# Reading a nanobody interface with a yippee-like protein, swap by swap

Our target is Protein yippee-like, from Mesangiospermae.

Target sequence: MAAELVGPRLYSCHNCRNHVALHDDIISKAFQGRNGRAFLFSHAMNVVVGPKEDRHLLTGLHTVADIYCSDCREVLGWKYERAFEASQKYKEGKFIFEKSKIAKENW

Starting nanobody, numbered sequentially rather than by an antibody scheme: EVQLVESGGGLVQPGGSLTLSCAASGFSVDFHTMAWYRQAPGKKRELVAFIDPVDITNYMDSVKGRFTISRDNAKNSVYLQMNSLRAEDTAVYYCAAELDPGRDVSWGQGTLVTVSS

Co-folded model of the target and the binder:
Amino acid sequence: MAAELVGPRLYSCHNCRNHVALHDDIISKAFQGRNGRAFLFSHAMNVVVGPKEDRHLLTGLHTVADIYCSDCREVLGWKYERAFEASQKYKEGKFIFEKSKIAKENW
Amino acid sequence: EVQLVESGGGLVQPGGSLTLSCAASGFSVDFHTMAWYRQAPGKKRELVAFIDPVDITNYMDSVKGRFTISRDNAKNSVYLQMNSLRAEDTAVYYCAAELDPGRDVSWGQGTLVTVSS
């Protein structure tokens, strides 16, 4: 179909332009750290998941791991490895990309 | 500058209702986990309720069904509606915002709720 000639809407690593996520995989844009917006994605590509770390959030205990660009090793966000509160289980296995660490590619 | 200002506390009879308000400045409440905590004299501060950025809420067991947390993004405020109040709800209530997950929590000064005959 003609619309598919453009290709998927990609996000790339801000530093080296490695492709790391698809726009269509965004679960929520409502996340944020202290200094910037963050998007929750169902999938990530071309990332390395770092060491697991427990964090005590207001929403309960979570196990998270930083995610790094596979090419340049820039920290791009984190993965939710586990959420101990039932209301937060939707995050498990999902990826946060900080908006400042990614750029739109082809759109 | 981040600030949280609670209001709405006071003296109320058992079975009564109060609405607590938390006005936020320096950040937007709609992008952060917001919570109410309380601390009774001689007790540890305890989580009463939270609302996360995707509007998922949770409540401590003893207030479930009686308290409702909500936010109003236009007023940059968070509320705690407290119904069917009991003596054990007497405490200083604090608004909290998780500004940097797991690292930076901002607290208000607190508002006193007294439930007594």

Every structure and every effect on binding we discuss comes from computational prediction rather than measurement.

## 1. I56V

We begin in the binder's CDR2, where Ile56 rests against target Ser87 and Tyr90. The I56V swap is predicted to increase affinity for the target. Valine keeps both partners, and nearby binder Pro53 now reaches target Phe31. Trimming a carbon may let the loop settle closer. We carry this variant forward as our reference, the best design so far, on which we build and against which we compare.

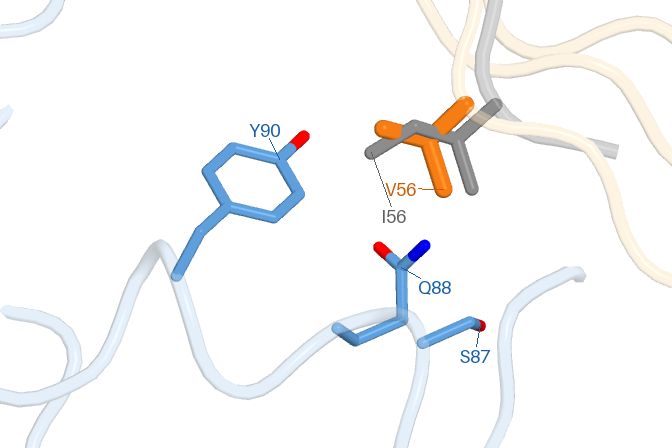
I56V beside target Ser87, Gln88 and Tyr90, with the old side chain gray, the new one orange and target residues blue. These views use one predicted model apiece and draw its polar contacts as dashes; the text follows the consensus of the predictions, so the two can differ.

## 2. E98D

Now to CDR3. Binder Glu98 lies against target Leu57 and Leu58 and hydrogen bonds to the Leu58 backbone. In the modelled complex, the E98D variant binds less favorably than the reference. Aspartate keeps the bond but loses Leu57, which binder Pro101 picks up. The charge is unchanged, so glutamate's extra reach probably matters. We keep Glu98.

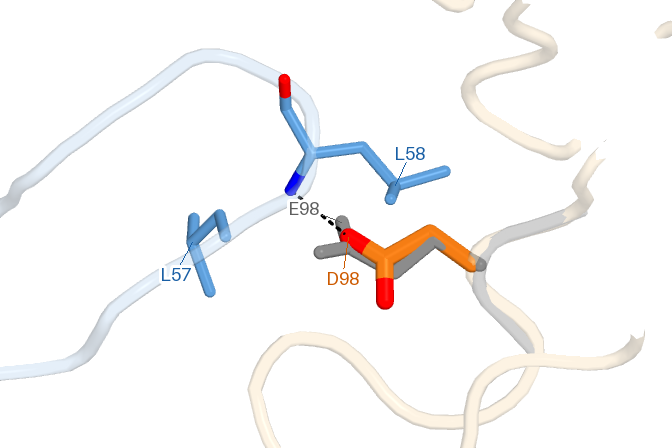
E98D with target Leu57 and Leu58.

## 3. F31L

In CDR1, binder Phe31 sets its ring against target Ala30 and Arg37. The F31L form is expected to grip the target less tightly. Its placement is too uncertain for us to read new contacts, so we can only suspect that leucine is a poor substitute for a broad, flat ring. Phenylalanine stays.

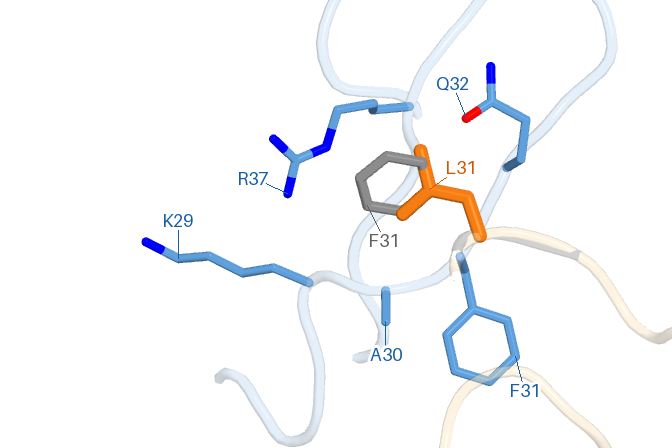
Binder swap F31L among target Lys29, Ala30, Phe31, Gln32 and Arg37.

## 4. F31Q

What about polar glutamine in place of that same ring, beside target Ala30 and Arg37? The F31Q swap decreases the binder's predicted affinity. Again we have no reliable structure to inspect. With both a hydrophobic and a polar replacement falling short, a preference for the ring is plausible, and we retain it.

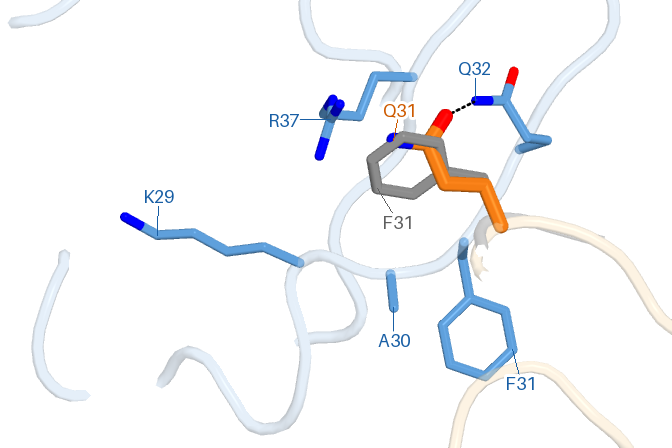
Binder swap F31Q among target Lys29, Ala30, Phe31, Gln32 and Arg37.

## 5. E98V

Back to binder Glu98, which touches target Leu57 and bonds to the backbone of Leu58. In the computed complex, the E98V variant binds far less favorably than the reference. How it sits is unclear. Valine might seem a natural companion for leucines, but its short side chain cannot hydrogen bond, and it probably sacrifices both reach and anchoring. We set it aside.

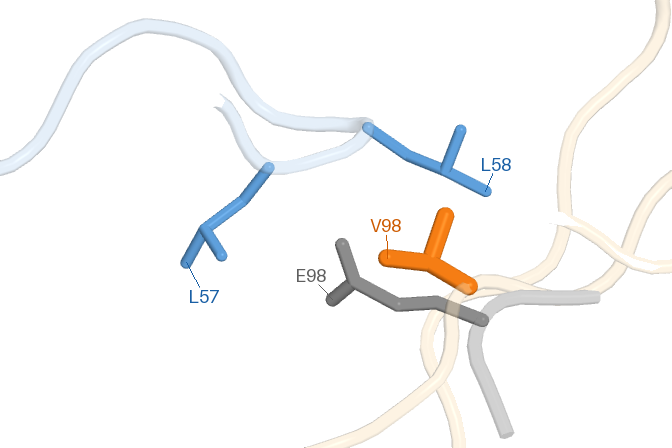
E98V laid onto the earlier design's pose, with target Leu57 and Leu58.

## 6. P101W

Further along CDR3, binder Pro101 only grazes target Gln32, Arg34 and Leu57. The P101W form is predicted to grip about as tightly as the reference. Tryptophan spreads across target Arg34, Arg55, Val64 and Trp78, yet notice that all this contact brings no net benefit. Perhaps losing proline's restraint on the loop offsets it. Pro101 remains.

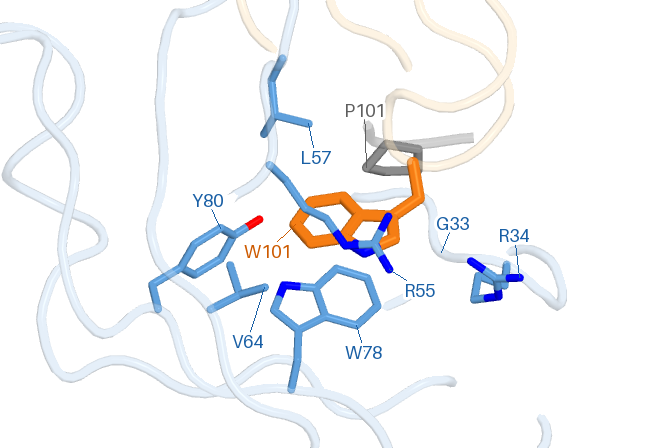
P101W with target residues including Arg34, Arg55, Val64 and Trp78.

## 7. D100W

Next door, binder Asp100 forms a salt bridge with target Arg34. The D100W swap leaves computed affinity essentially unchanged. Tryptophan lies against target Gly33, Arg34 and Trp78, while binder Pro101 gains target Leu57. Either this packing compensates for the salt bridge, or the bridge is worth little to begin with. The reference stands.

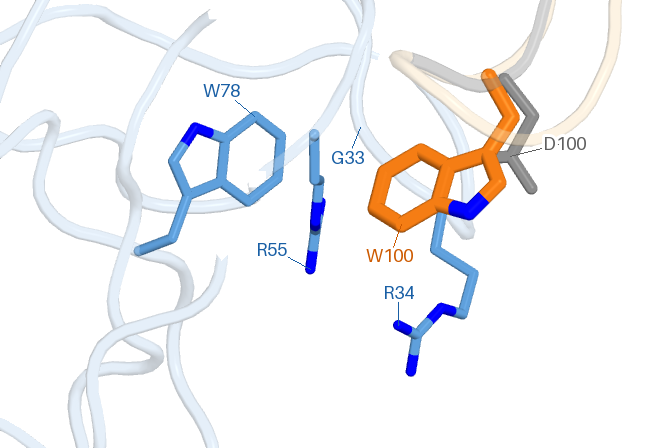
D100W with target Gly33, Arg34, Arg55 and Trp78.

## 8. D100S

Suppose binder Asp100, with its bridge to target Arg34, becomes a small, neutral serine. In the modelled complex, the D100S variant binds far more favorably than the reference. Serine merely brushes target Gly33 and Arg34, but binder Pro101 now settles against target Gln32. These contacts hardly explain so large a gain. Possibly a small, uncharged residue lets the loop approach without crowding or the cost of stripping water from a charge. Ser100 joins the reference.

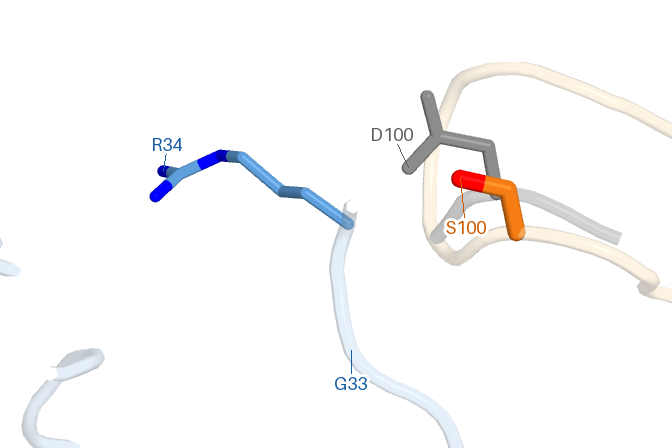
D100S with target Gly33 and Arg34.

## 9. R103Y

Still in CDR3, binder Arg103 makes only glancing contact with target Arg34, another positive residue. The R103Y form is expected to grip the target more tightly. Tyrosine both leans on Arg34 and hydrogen bonds to it. Binder Ser100 also gains a bond to the Arg34 backbone, and binder Pro101 meets target Leu57. Exchanging a like charge for a polar ring probably suits this arginine-bearing patch. We adopt Tyr103.

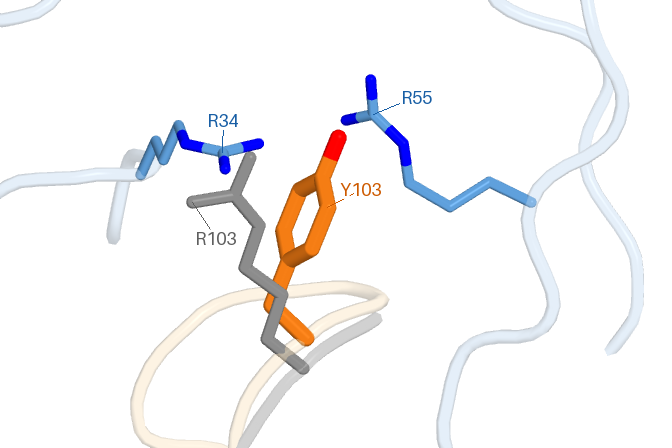
R103Y with target Arg34 and Arg55.

## 10. F31L

We revisit F31L in the present reference, where binder Phe31 contacts target Ala30 and Arg37 and its backbone bonds to target Gln32. The swap sharply decreases predicted affinity. This time we can read the contacts: leucine preserves Ala30 and the backbone bond but loses Arg37. That suggests the ring's value lies in reaching the arginine, so we keep it.

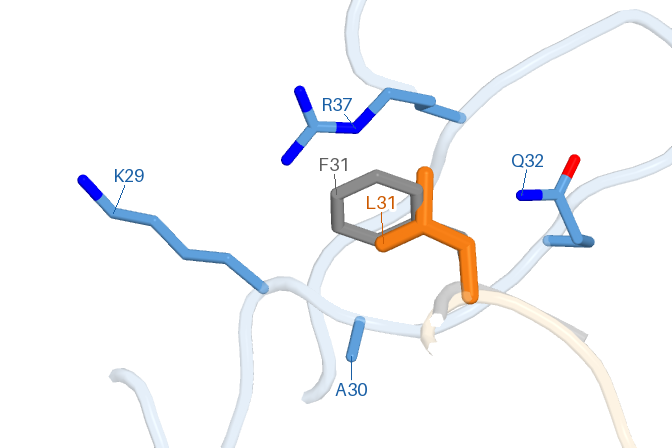
F31L with target Lys29, Ala30, Gln32 and Arg37.

## 11. E98Q

Binder Glu98 currently touches target Leu58 and bonds to its backbone. Glutamine offers the same length without the charge. In the computed complex, the E98Q variant binds far less favorably than the reference.

The local bond survives, Gln98 touches both target leucines, and new contacts appear with target Ser87 and Gly33. However, binder Phe31 and Ser100 lose their hydrogen bonds, and binder Pro101 leaves target Leu57. We might infer that the charged group helps position the surrounding loops. Glu98 stays.

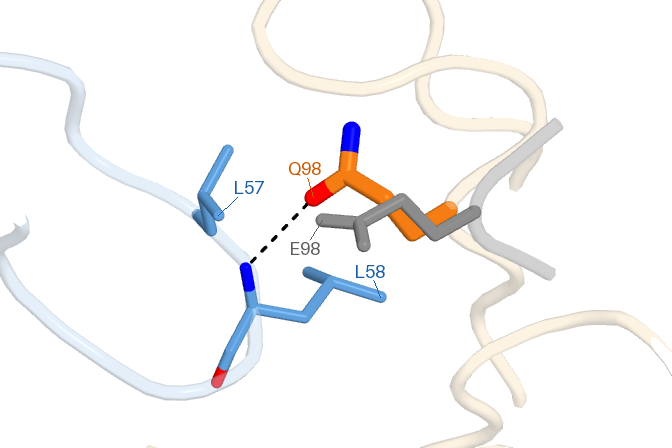
E98Q with target Leu57 and Leu58.

## 12. H32F

In CDR1, binder His32 sits against target Gln32. The H32F form is predicted to grip much less tightly. Phenylalanine still touches Gln32, so the contacts leave this result unexplained. Histidine's smaller, polar ring may simply be a better partner for an amide. We leave it in place.

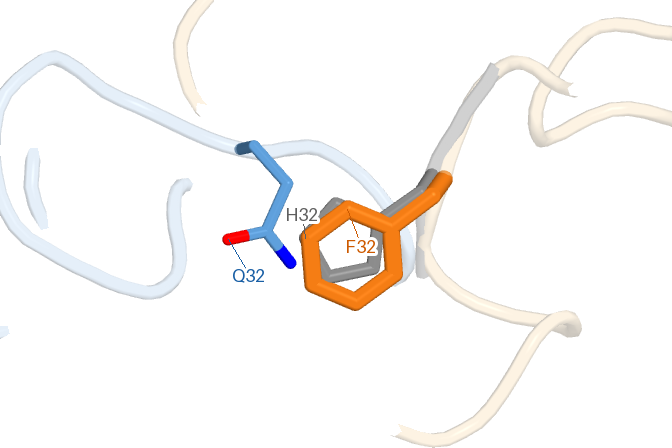
Binder swap H32F with target Gln32.

## 13. S100A

Binder Ser100 hydrogen bonds to the backbone of target Arg34. What happens without its hydroxyl? The S100A swap makes no appreciable difference to modelled affinity. Alanine gives up the bond and rests against Arg34. Taken with aspartate and tryptophan, this suggests that being small and neutral matters more here than hydrogen bonding. We continue with serine.

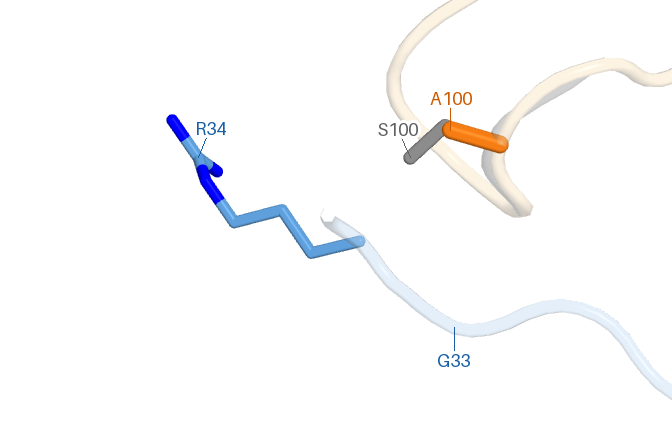
S100A with target Gly33 and Arg34.

## 14. T57M

Over in CDR2, binder Thr57 just skims target Ser87. In the predicted complex, the T57M variant binds about as favorably as the reference. Methionine finds no lasting partner on the target, so this position probably lies too far toward the rim to contribute much. We stay with threonine.

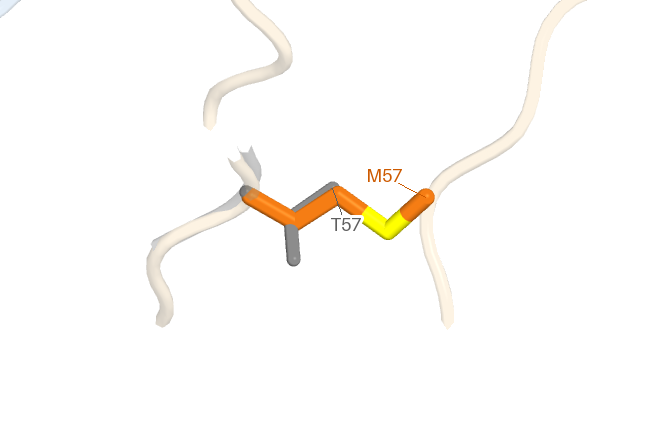
T57M, with no target residue near enough to draw.

## 15. H32D

We return to binder His32, against target Gln32, and put in a short, acidic side chain. The H32D form is expected to grip far less tightly. Aspartate scarcely reaches Gln32, and binder Phe31 and Ser100 lose their hydrogen bonds, although binder Pro101 gains target Gly33. Neither a nonpolar ring nor a small polar group appears to replace histidine, which we retain.

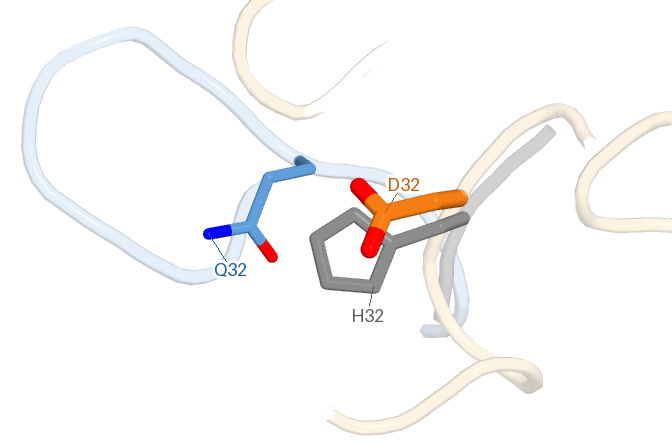
Binder swap H32D with target Gln32.

## 16. P101Y

By now, binder Pro101 nestles against target Gln32, Leu57 and Trp78. The P101Y swap greatly decreases computed affinity. Tyrosine keeps Trp78 but trades the others for target Arg34 and Arg55, and hydrogen bonds from binder Phe31, Ser100 and Tyr103 disappear.

Why is tryptophan tolerated in variant 6? There, proline has little contact to lose. Here it is well seated, and a bulky ring probably disturbs that arrangement. Proline stays.

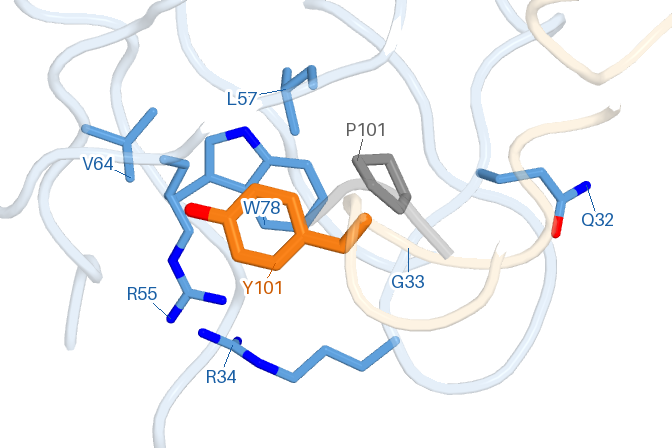
P101Y with target residues including Gln32, Arg34, Arg55, Leu57 and Trp78.

## 17. D104R

Binder Asp104, in CDR3, has no consistent contact with the target, and D104R reverses its charge. In the modelled complex, this variant binds more favorably than the reference. Arginine has no regular partner on the target either, so direct contacts offer no explanation. An effect on loop shape or longer-range electrostatics is conceivable. We carry Arg104 forward.

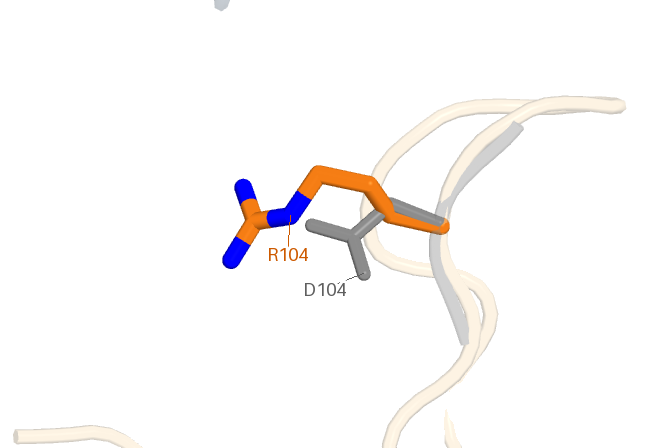
D104R, with no target residue near enough to draw.

## 18. P101D

Now aspartate replaces binder Pro101 in its seat against target Gln32, Leu57 and Trp78. The P101D form is predicted to grip much less tightly. It makes a salt bridge with target Arg55 and keeps Leu57 and Trp78, but loses Gln32. The bridge presumably cannot repay a more flexible loop and a charge placed beside hydrophobic groups. We keep proline.

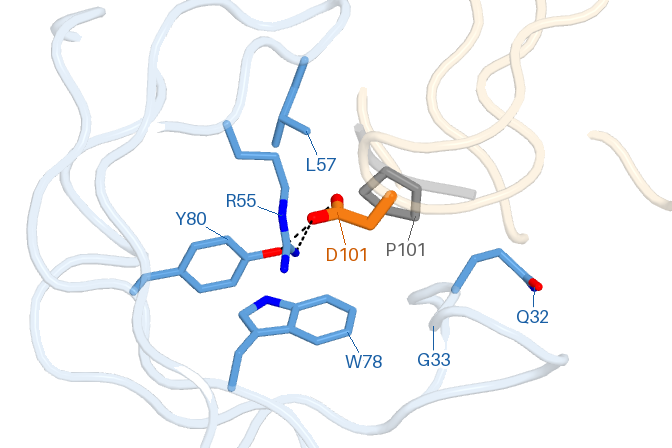
P101D with target residues including Gln32, Arg55, Leu57 and Trp78.

## 19. G102N

Binder Gly102, also in CDR3, passes lightly by target Arg55, His56 and Leu57. The G102N swap strongly decreases predicted affinity. Asparagine finds no stable contact, and its neighbors rearrange: binder Pro101 trades target Gln32 for Arg34, binder Tyr103 meets target Leu57, and binder Phe31 and Ser100 lose their hydrogen bonds. Glycine may permit a turn that a side chain distorts, and it stays.

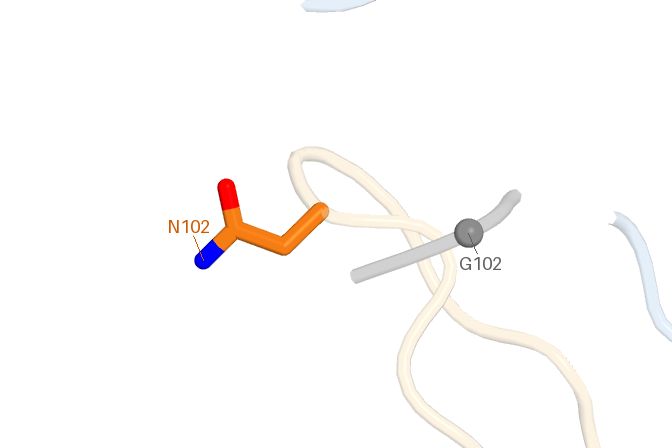
G102N, with the old binder laid onto the new pose and no target residue near enough to draw.

## What this target wants from a binder

Our best design carries I56V/D100S/R103Y/D104R. It is predicted to bind far better than the start, and its interface is modelled with confidence.

Final sequence: EVQLVESGGGLVQPGGSLTLSCAASGFSVDFHTMAWYRQAPGKKRELVAFIDPVDVTNYMDSVKGRFTISRDNAKNSVYLQMNSLRAEDTAVYYCAAELSPGYRVSWGQGTLVTVSS

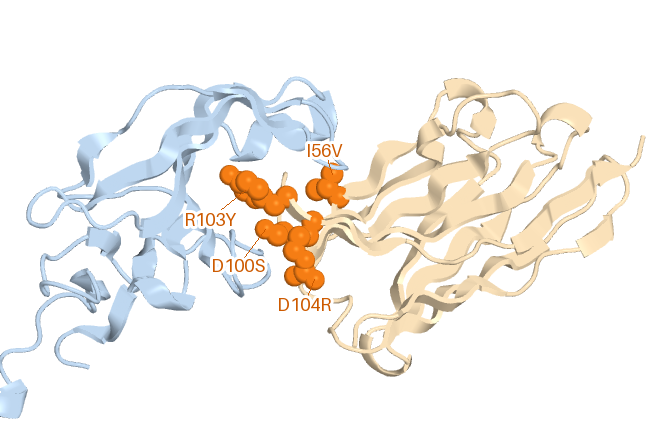
The whole final complex, with the target pale blue, the binder pale orange and side chains that differ from the start as orange spheres.

So what do the predictions favor? In the binder's CDR1, they favor the ring of Phe31 against target Ala30 and Arg37, together with His32, which in this design both touches and hydrogen bonds to target Gln32. In CDR2, they prefer compact Val56 beside target Ser87. Nearby, binder Asp52 bonds to target Gln88 and Tyr90, and binder Pro53 and Val54 cover target Phe31. Binder Thr33, Tyr37, Phe50 and Val105 gather around target Leu58 and Thr59. None of our variants tests those supporting positions.

In the binder's CDR3, the predictions favor both the length and the charge of Glu98 at the target's Leu58 backbone, then a small neutral residue at 100, proline at 101 and glycine at 102. At 103 they prefer tyrosine, which ends up packing and hydrogen bonding with target Arg34 and Arg55. Arginine is preferred to aspartate at 104, for reasons we cannot see.

They argue against giving up the binder's Phe31 ring, replacing His32 or Glu98 even with similar residues, and adding bulk or charge to the Pro101–Gly102 turn once it is seated. A new salt bridge or a larger contact patch is no guarantee of better predicted binding here, so we should judge each swap by what happens to its neighbors as well.